# Sequence changes in a minibinder against toxin HigB-2

Target, bacterial toxin HigB-2: MQINREFVMMPEFDRQWKHLGLGDEELRQLQEELLENPKAGAVLRGTGGLRKYRIAFPGRGKSGGGRVAYVDFTVHETIYLITAYPKSEKDNLTGKERNEIAKVIAVLEKGLQKQEIRE

Starting binder: EEEEEEKEEFYREVKYFKKVEEEEEEKKEGDGPFSLFFFYFRLSKVMSDEAFVALILYFSRRTTVSQ

Modelled complex:
Amino acid sequence: MQINREFVMMPEFDRQWKHLGLGDEELRQLQEELLENPKAGAVLRGTGGLRKYRIAFPGRGKSGGGRVAYVDFTVHETIYLITAYPKSEKDNLTGKERNEIAKVIAVLEKGLQKQEIRE
Amino acid sequence: EEEEEEKEEFYREVKYFKKVEEEEEEKKEGDGPFSLFFFYFRLSKVMSDEAFVALILYFSRRTTVSQ
Repeated sequence: MQINREFVMMPEFDRQWKHLGLGDEELRQLQEELLENPKAGAVLRGTGGLRKYRIAFPGRGKSGGGRVAYVDFTVHETIYLITAYPKSEKDNLTGKERNEIAKVIAVLEKGLQKQEIRE
Repeated sequence: EEEEEEKEEFYREVKYFKKVEEEEEEKKEGDGPFSLFFFYFRLSKVMSDEAFVALILYFSRRTTVSQ
């Protein structure tokens, strides 16, 4: 049984990954870790599936590393890598913000459903 | 005809999206890490789900990883 995921790296993720000093090797490692366990990041409550995953990479000056925000659409075998940020950045969300994130995630999932090859 | 008009409209939306995203990036110093989500939320309300996803994917890199 083969495990697959398509990874969609959104522009903000790529920009922030670069700002954290991370490159393709670290990205490949992240993708392999999430392929092994797509549910590794904890779901942020009320967001409809936005997950926070802690990363750490040797050779940076900041121990503890950063965070990756992502969504795993299991049925569609697709992971969206949304953004990344250093541990020092606060990521608290209000109830309204959580609801708005949930609505965006729902649209992304519906779009994946509509991308049927049969049309 | 209609396909060409849809492509032209999509590319105009791509240019508009890119411009607004760059402006939002410039304004978001000190904002939380999810500030572009709130722009995406507003954008998603004015276009179809399929168009929104196509636009997001147009600007995103994609790879398939398997084991």

All structures and outcomes described here were computed predictions, and none was measured experimentally.

## F37L and I56K

Binder F37, in helix 2, lay against target L50, I82, I101 and V104, while I56, in helix 3, touched target M10. For the F37L/I56K variant, predicted binding deteriorated, and the starting design remained the parent sequence. L37 retained only I82 and I101, and K56 met target M10 and L108. A smaller hydrophobic side chain, a charge in nonpolar surroundings, or both could have been responsible.

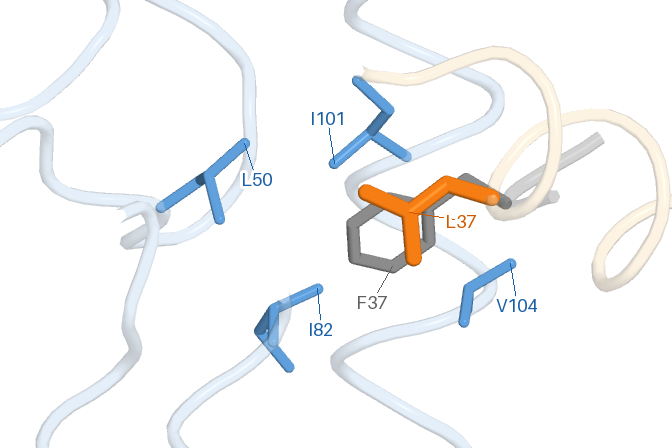
F37L beside target L50, I82, I101 and V104, with the old side chain gray, the new one orange and target residues blue. In every panel, a dashed line is a polar contact in that particular model; the text goes by what most predictions agree on, which may be fewer bonds.

## E50D and T64K

Binder E50, in helix 3, rested on target K114, and T64, in the strand, grazed target R5 and E6. In the E50D/T64K variant, the modelled association was about as strong as in the parent sequence, which was retained. D50 formed a salt bridge with K114 and K64 contacted E6, but binder R62 lost its salt bridge to E6, possibly cancelling any gain.

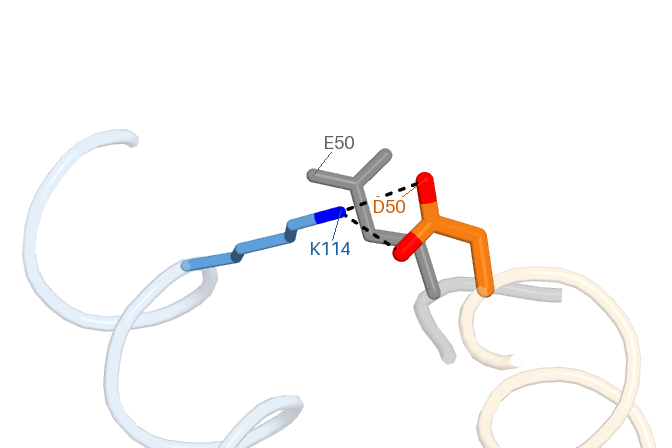
E50D beside target K114.

## P33W and V65D

Binder loop residue P33 touched target Y85, E89 and D91. In the strand, V65 shared a backbone hydrogen bond with target R5 and contacted F7, Q31 and L35. The P33W/V65D variant, modelled with the target, seemed a weaker binder and was discarded. W33 reached further target residues, including L44, L50 and T83, while binder F34 lost target L50 and Y85. D65 held no stable contact. Crowding of F34 and a charge that detached part of the strand were both plausible causes.

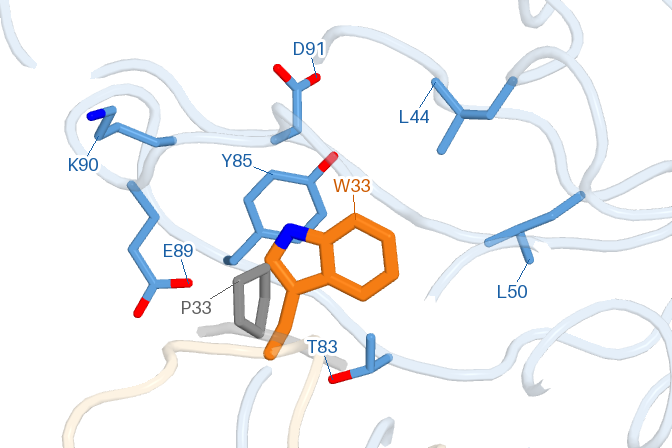
P33W among target L44, L50, T83, Y85, E89 and D91.

## E25N

Binder E25, in helix 1, formed a salt bridge with target R15 but lay near the like-charged target E12. With E25N, predicted affinity stayed about where it was, and the change was not kept. N25 still touched R15. Removing the charge probably eliminated an attraction and a repulsion together.

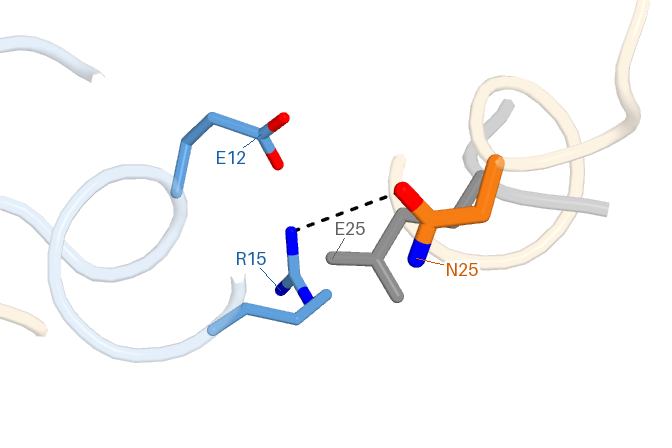
E25N beside target E12 and R15.

## F41N and T63Y

Binder F41, in helix 2, contacted target E100 and K103. Strand residue T63 paired with the backbone of target F7 and touched M9. For the F41N/T63Y variant, predicted binding persisted essentially unchanged, and neither change was adopted. N41 kept only E100, while Y63 preserved both strand contacts, consistent with backbone pairing that tolerated different side chains there.

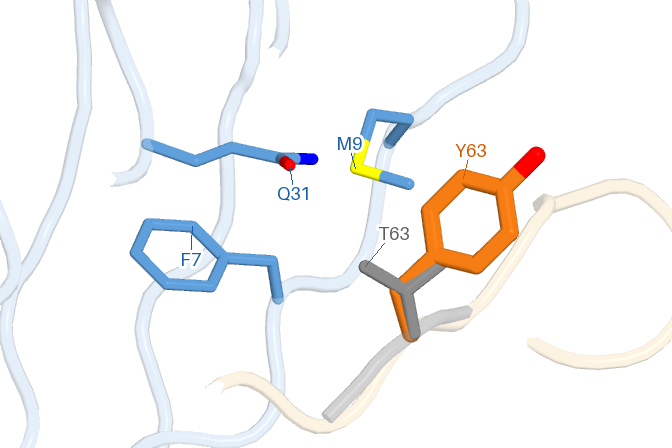
T63Y beside target F7, M9 and Q31.

## P33A

Binder P33 sat against target Y85, E89 and D91. In the P33A variant, the computed interaction roughly matched that of the parent sequence, which stayed in place. A33 lost E89 but made a backbone hydrogen bond with target K90, which may have compensated. The proline ring itself appeared dispensable.

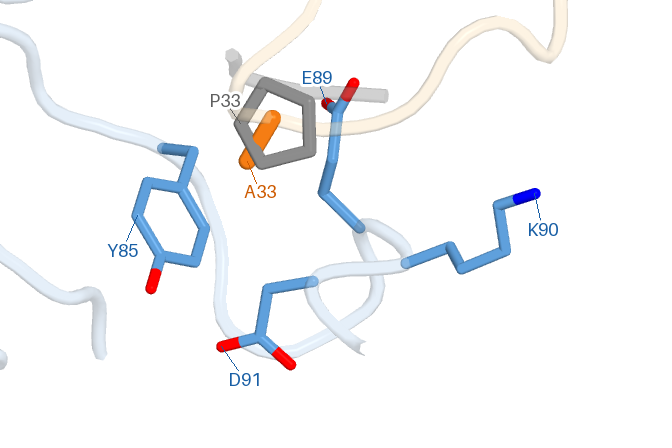
P33A beside target Y85, E89, K90 and D91.

## G32N and Q67H

Binder loop residue G32 skimmed target E89 and K90. The terminal Q67 paired with the backbone of target I3, touched L35 and hydrogen-bonded to E36. The modelled G32N/Q67H variant seemed no different as a binder and was set aside. N32 stayed peripheral, and H67 lost E36 but retained I3 and L35, suggesting that the E36 bond contributed little.

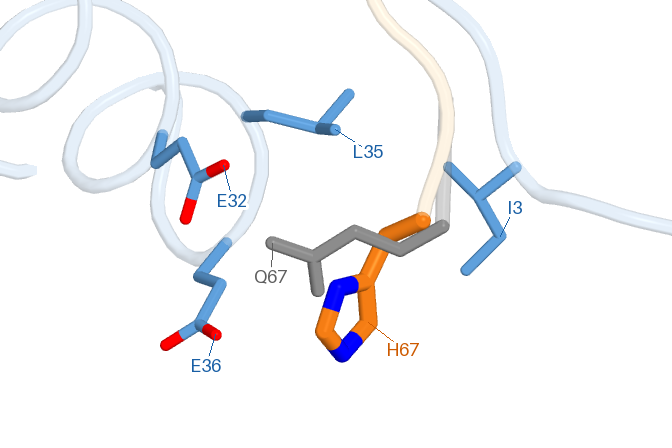
Q67H beside target I3, E32, L35 and E36.

## D49E

Binder D49, in helix 3, leaned on target V107. With D49E, expected affinity remained about level, and the parent sequence stood. The longer side chain kept V107 and added a salt bridge to target K110. Competition from water, common for surface charge pairs, may have limited its value.

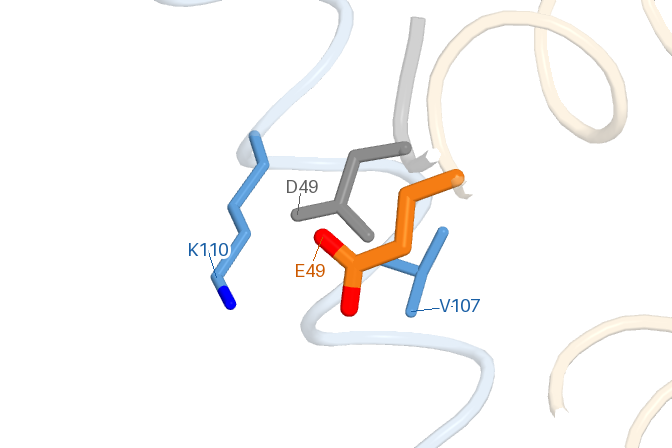
D49E beside target V107 and K110.

## V65Q

Binder V65 paired with target R5 and lay against F7, Q31 and L35. For the V65Q variant, binding was predicted to hold steady, and the change was not retained. Q65 preserved the pairing, lost L35 and hydrogen-bonded to Q31. Unlike aspartate in P33W/V65D, this neutral polar residue apparently let the strand stay seated.

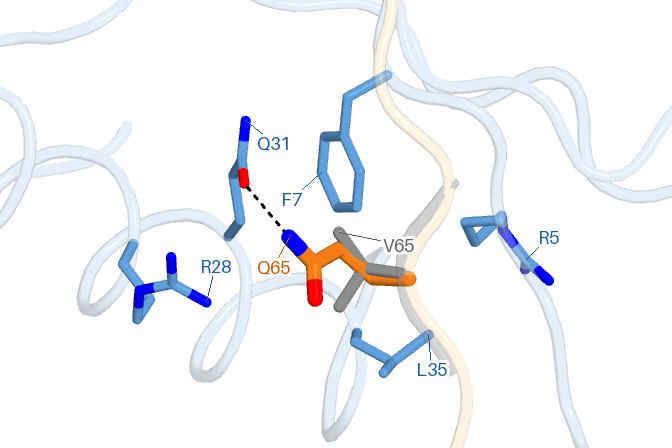
V65Q beside target R5, F7, Q31 and L35.

## F41Y and F59V

Binder F41 touched target E100 and K103, and F59, in helix 3, touched target P11. In the F41Y/F59V variant, the predicted association was stronger than in the parent sequence, and both changes were carried forward. Y41 kept its partners and added target V104, V59 still reached P11, and binder R61 settled against target D14. Broader coverage of the target helix may have helped, although neither change was examined alone.

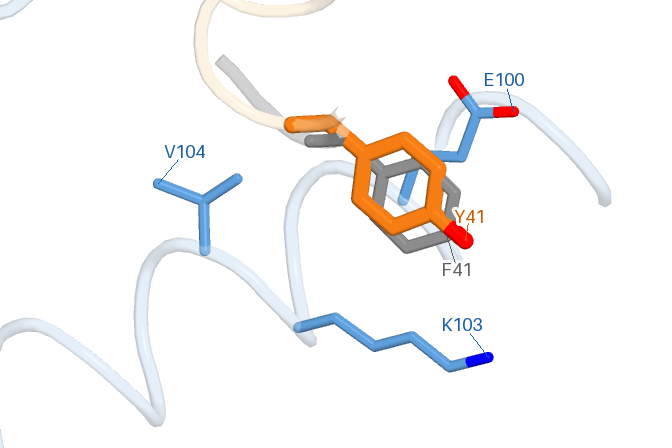
F41Y beside target E100, K103 and V104.

## Y40D and F52L

Binder Y40, in helix 2, contacted target M10, and F52, in helix 3, covered target V104 and V107. The Y40D/F52L variant, modelled with the target, seemed a far weaker binder and was rejected. Its placement was too uncertain to assign contacts. Losing these aromatic rings, one to a charged residue, might have disrupted the hydrophobic interface or the binder's own fold.

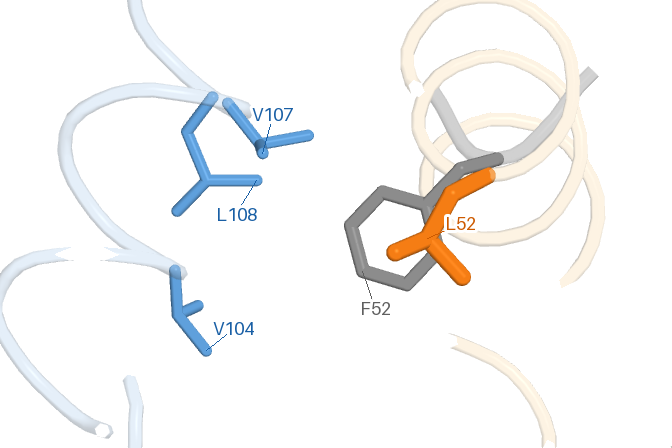
F52L with target V104, V107 and L108.

## E29P and R61A

Binder loop residue E29 brushed target R15. Strand residue R61 paired with the backbone of target M9 and formed a salt bridge with D14. With E29P and R61A, predicted affinity fell, and both were dropped. A61 retained M9 but lost D14, and P29 had no lasting contact. The missing salt bridge was a plausible cause, as was proline's restriction of the loop.

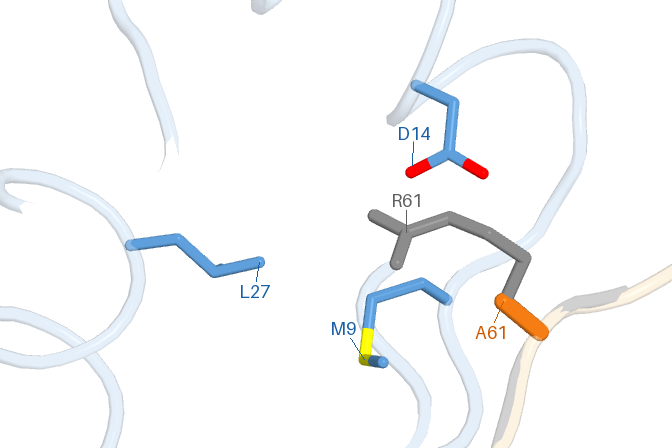
R61A beside target M9, D14 and L27.

## Y41L and V53A

Binder Y41 spanned target E100, K103 and V104, while V53, in helix 3, fitted against target V107 and G111. For the Y41L/V53A variant, computed binding deteriorated, so the parent sequence was kept. L41 lost K103, and A53 scarcely reached either partner. Either change could have loosened packing along this target helix.

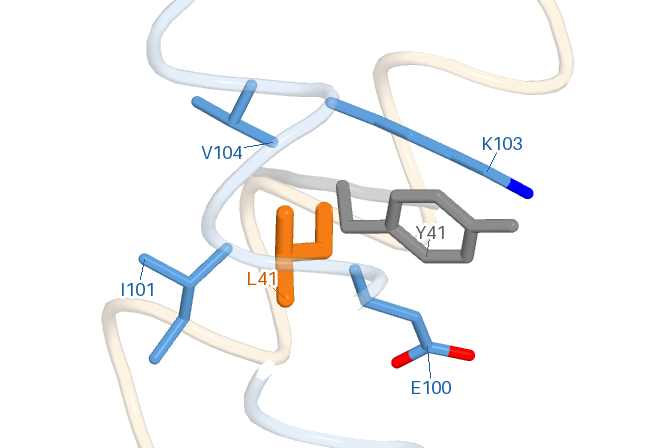
Y41L beside target E100, I101, K103 and V104.

## S60N

Binder S60, in the loop preceding the strand, made only glancing contact with target V8 through P11. In the S60N variant, the modelled interaction was far weaker than in the parent sequence, and the change was discarded. N60 pressed against target V8 and M10, while binder L57 lost target V8 and binder E50 lost target K114. The larger side chain may have acted as a wedge, shifting helix 3.

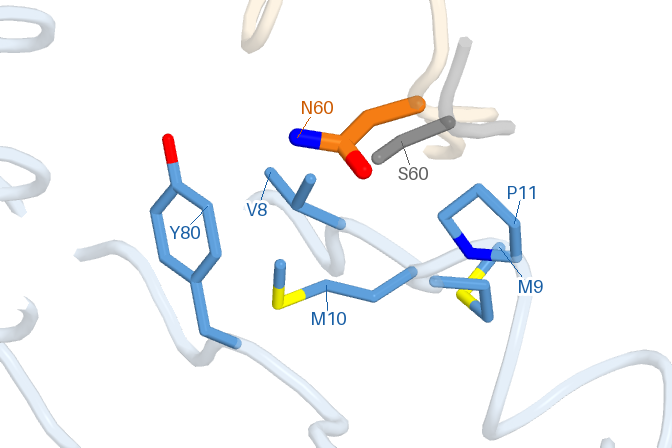
S60N beside target V8, M9, M10, P11 and Y80.

## F37M and T63F

Binder F37 contacted target M10, I82, I101 and V104. Binder T63 paired with target F7, touched M9 and hydrogen-bonded to Q31. The modelled F37M/T63F variant seemed to bind about equally well and was not adopted. M37 gave up only M10, and F63 kept just the backbone pairing. Flexible, nonpolar methionine probably filled much of the space left by the ring.

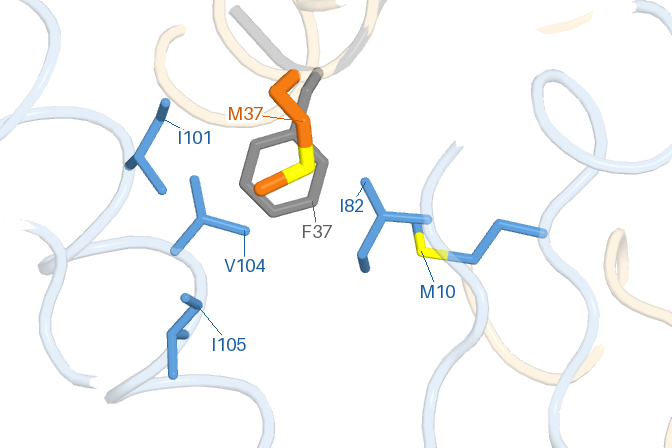
F37M among target M10, I82, I101, V104 and I105.

## E25F

In the parent sequence, binder E25 now rested on target P11. With E25F, predicted affinity rose sharply, and the change was carried forward. F25 lay against target P11 and R15, with a backbone hydrogen bond to R15. Binder E29 also engaged R15 and hydrogen-bonded to target H19. Because E25N had made little difference earlier, the gain probably reflected the ring's packing and these neighboring contacts more than charge removal.

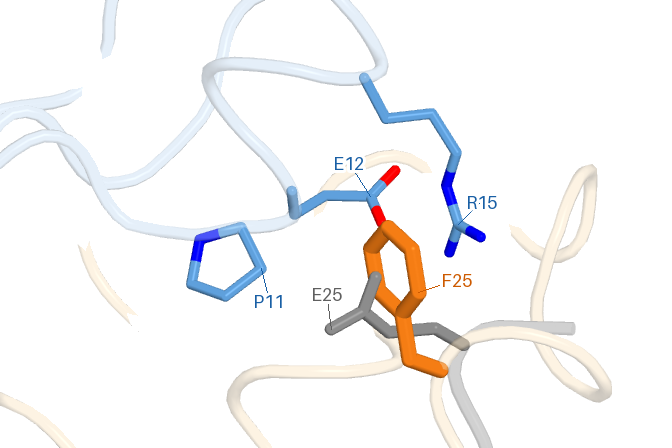
E25F beside target P11, E12 and R15.

## F37M and V53A

Binder F37 lay among target M10, I82, I101 and V104, and binder V53 met target V107 and G111. For the F37M/V53A variant, predicted binding deteriorated greatly, and neither change was kept. M37 lost M10, A53 made only faint contact, and binder F25 lost target P11 and its hydrogen bond to R15. The earlier pairs containing these changes made V53A the likelier cause, but weakening both helices' contacts together may have mattered.

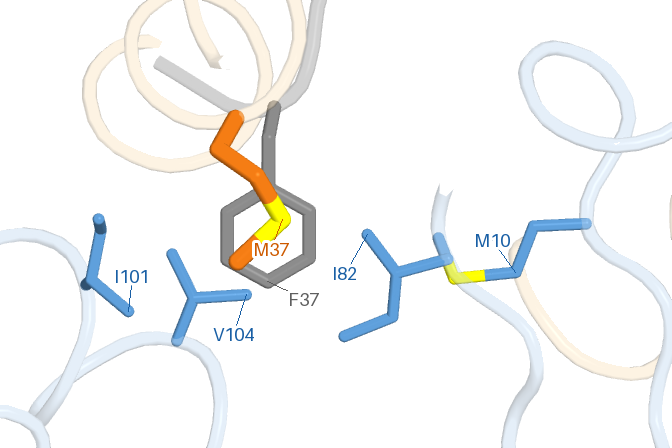
F37M beside target M10, I82, I101 and V104.

## S60N and T63N

Binder S60 lightly touched target V8 through P11, and binder T63 engaged target F7, M9 and Q31. In the S60N/T63N variant, the predicted association was far weaker than in the parent sequence, which was retained. N60 pressed on target M10 and P11, N63 kept its hydrogen bonds but lost M9, and binder E50 again lost target K114. S60N had caused a large predicted loss alone and probably dominated here.

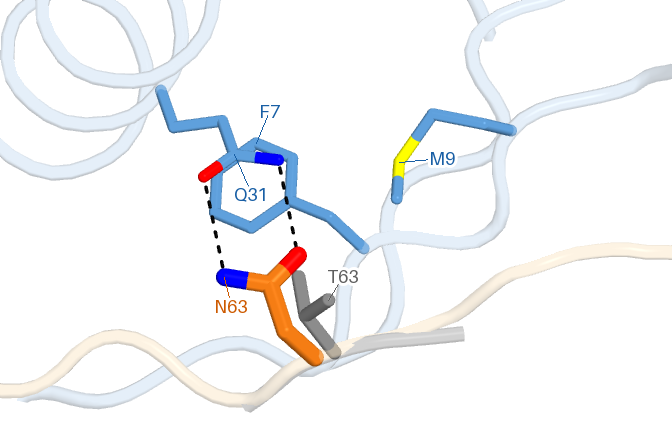
T63N beside target F7, M9 and Q31.

## Final design and the target's preferences

The best design carried E25F, F41Y and F59V. It had a confidently modelled interface and was predicted to bind far more strongly than the starting binder.

Final binder: EEEEEEKEEFYREVKYFKKVEEEEFEKKEGDGPFSLFFFYYRLSKVMSDEAFVALILYVSRRTTVSQ

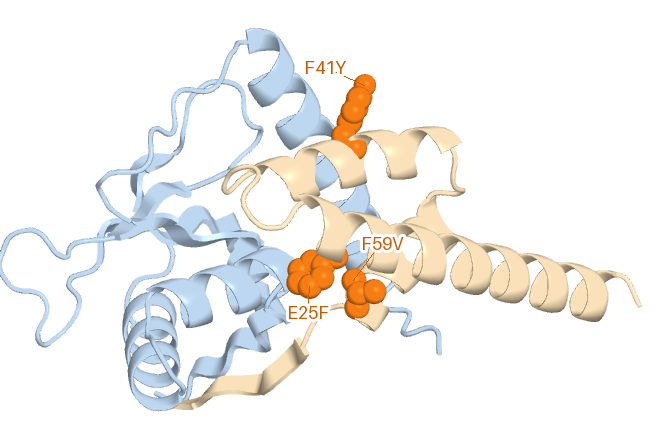
The final complex, with the target pale blue, the binder pale orange and the E25F, F41Y and F59V side chains as orange spheres.

The predictions favored a broad hydrophobic face. Binder F34 and F37 covered target L50, A69, I82 and I101, Y40 and I56 met target M10, and Y41, F52 and V53 followed the target helix around V104 and V107. Large nonpolar or aromatic side chains suited most of this face, with valine at 53. Phenylalanine at binder position 25, against target P11 and R15, gave the clearest gain, whereas Y41 and V59 were supported only as a pair.

The models also favored a binder strand pairing through positions 61, 63, 65 and 67 with target M9, F7, R5 and I3, preceded by a small serine at 60. Arginine at 61 complemented target D14, while 63, 65 and 67 accepted other uncharged side chains. Extra salt bridges to target K110 or K114 brought no evident benefit. The predictions most clearly disfavored enlarging S60 to asparagine. Less certainly, since these changes came in pairs, they argued against charges at binder positions 40, 56 and 65, leucine at 37, 41 or 52, alanine at 53 or 61, tryptophan at 33 and proline at 29.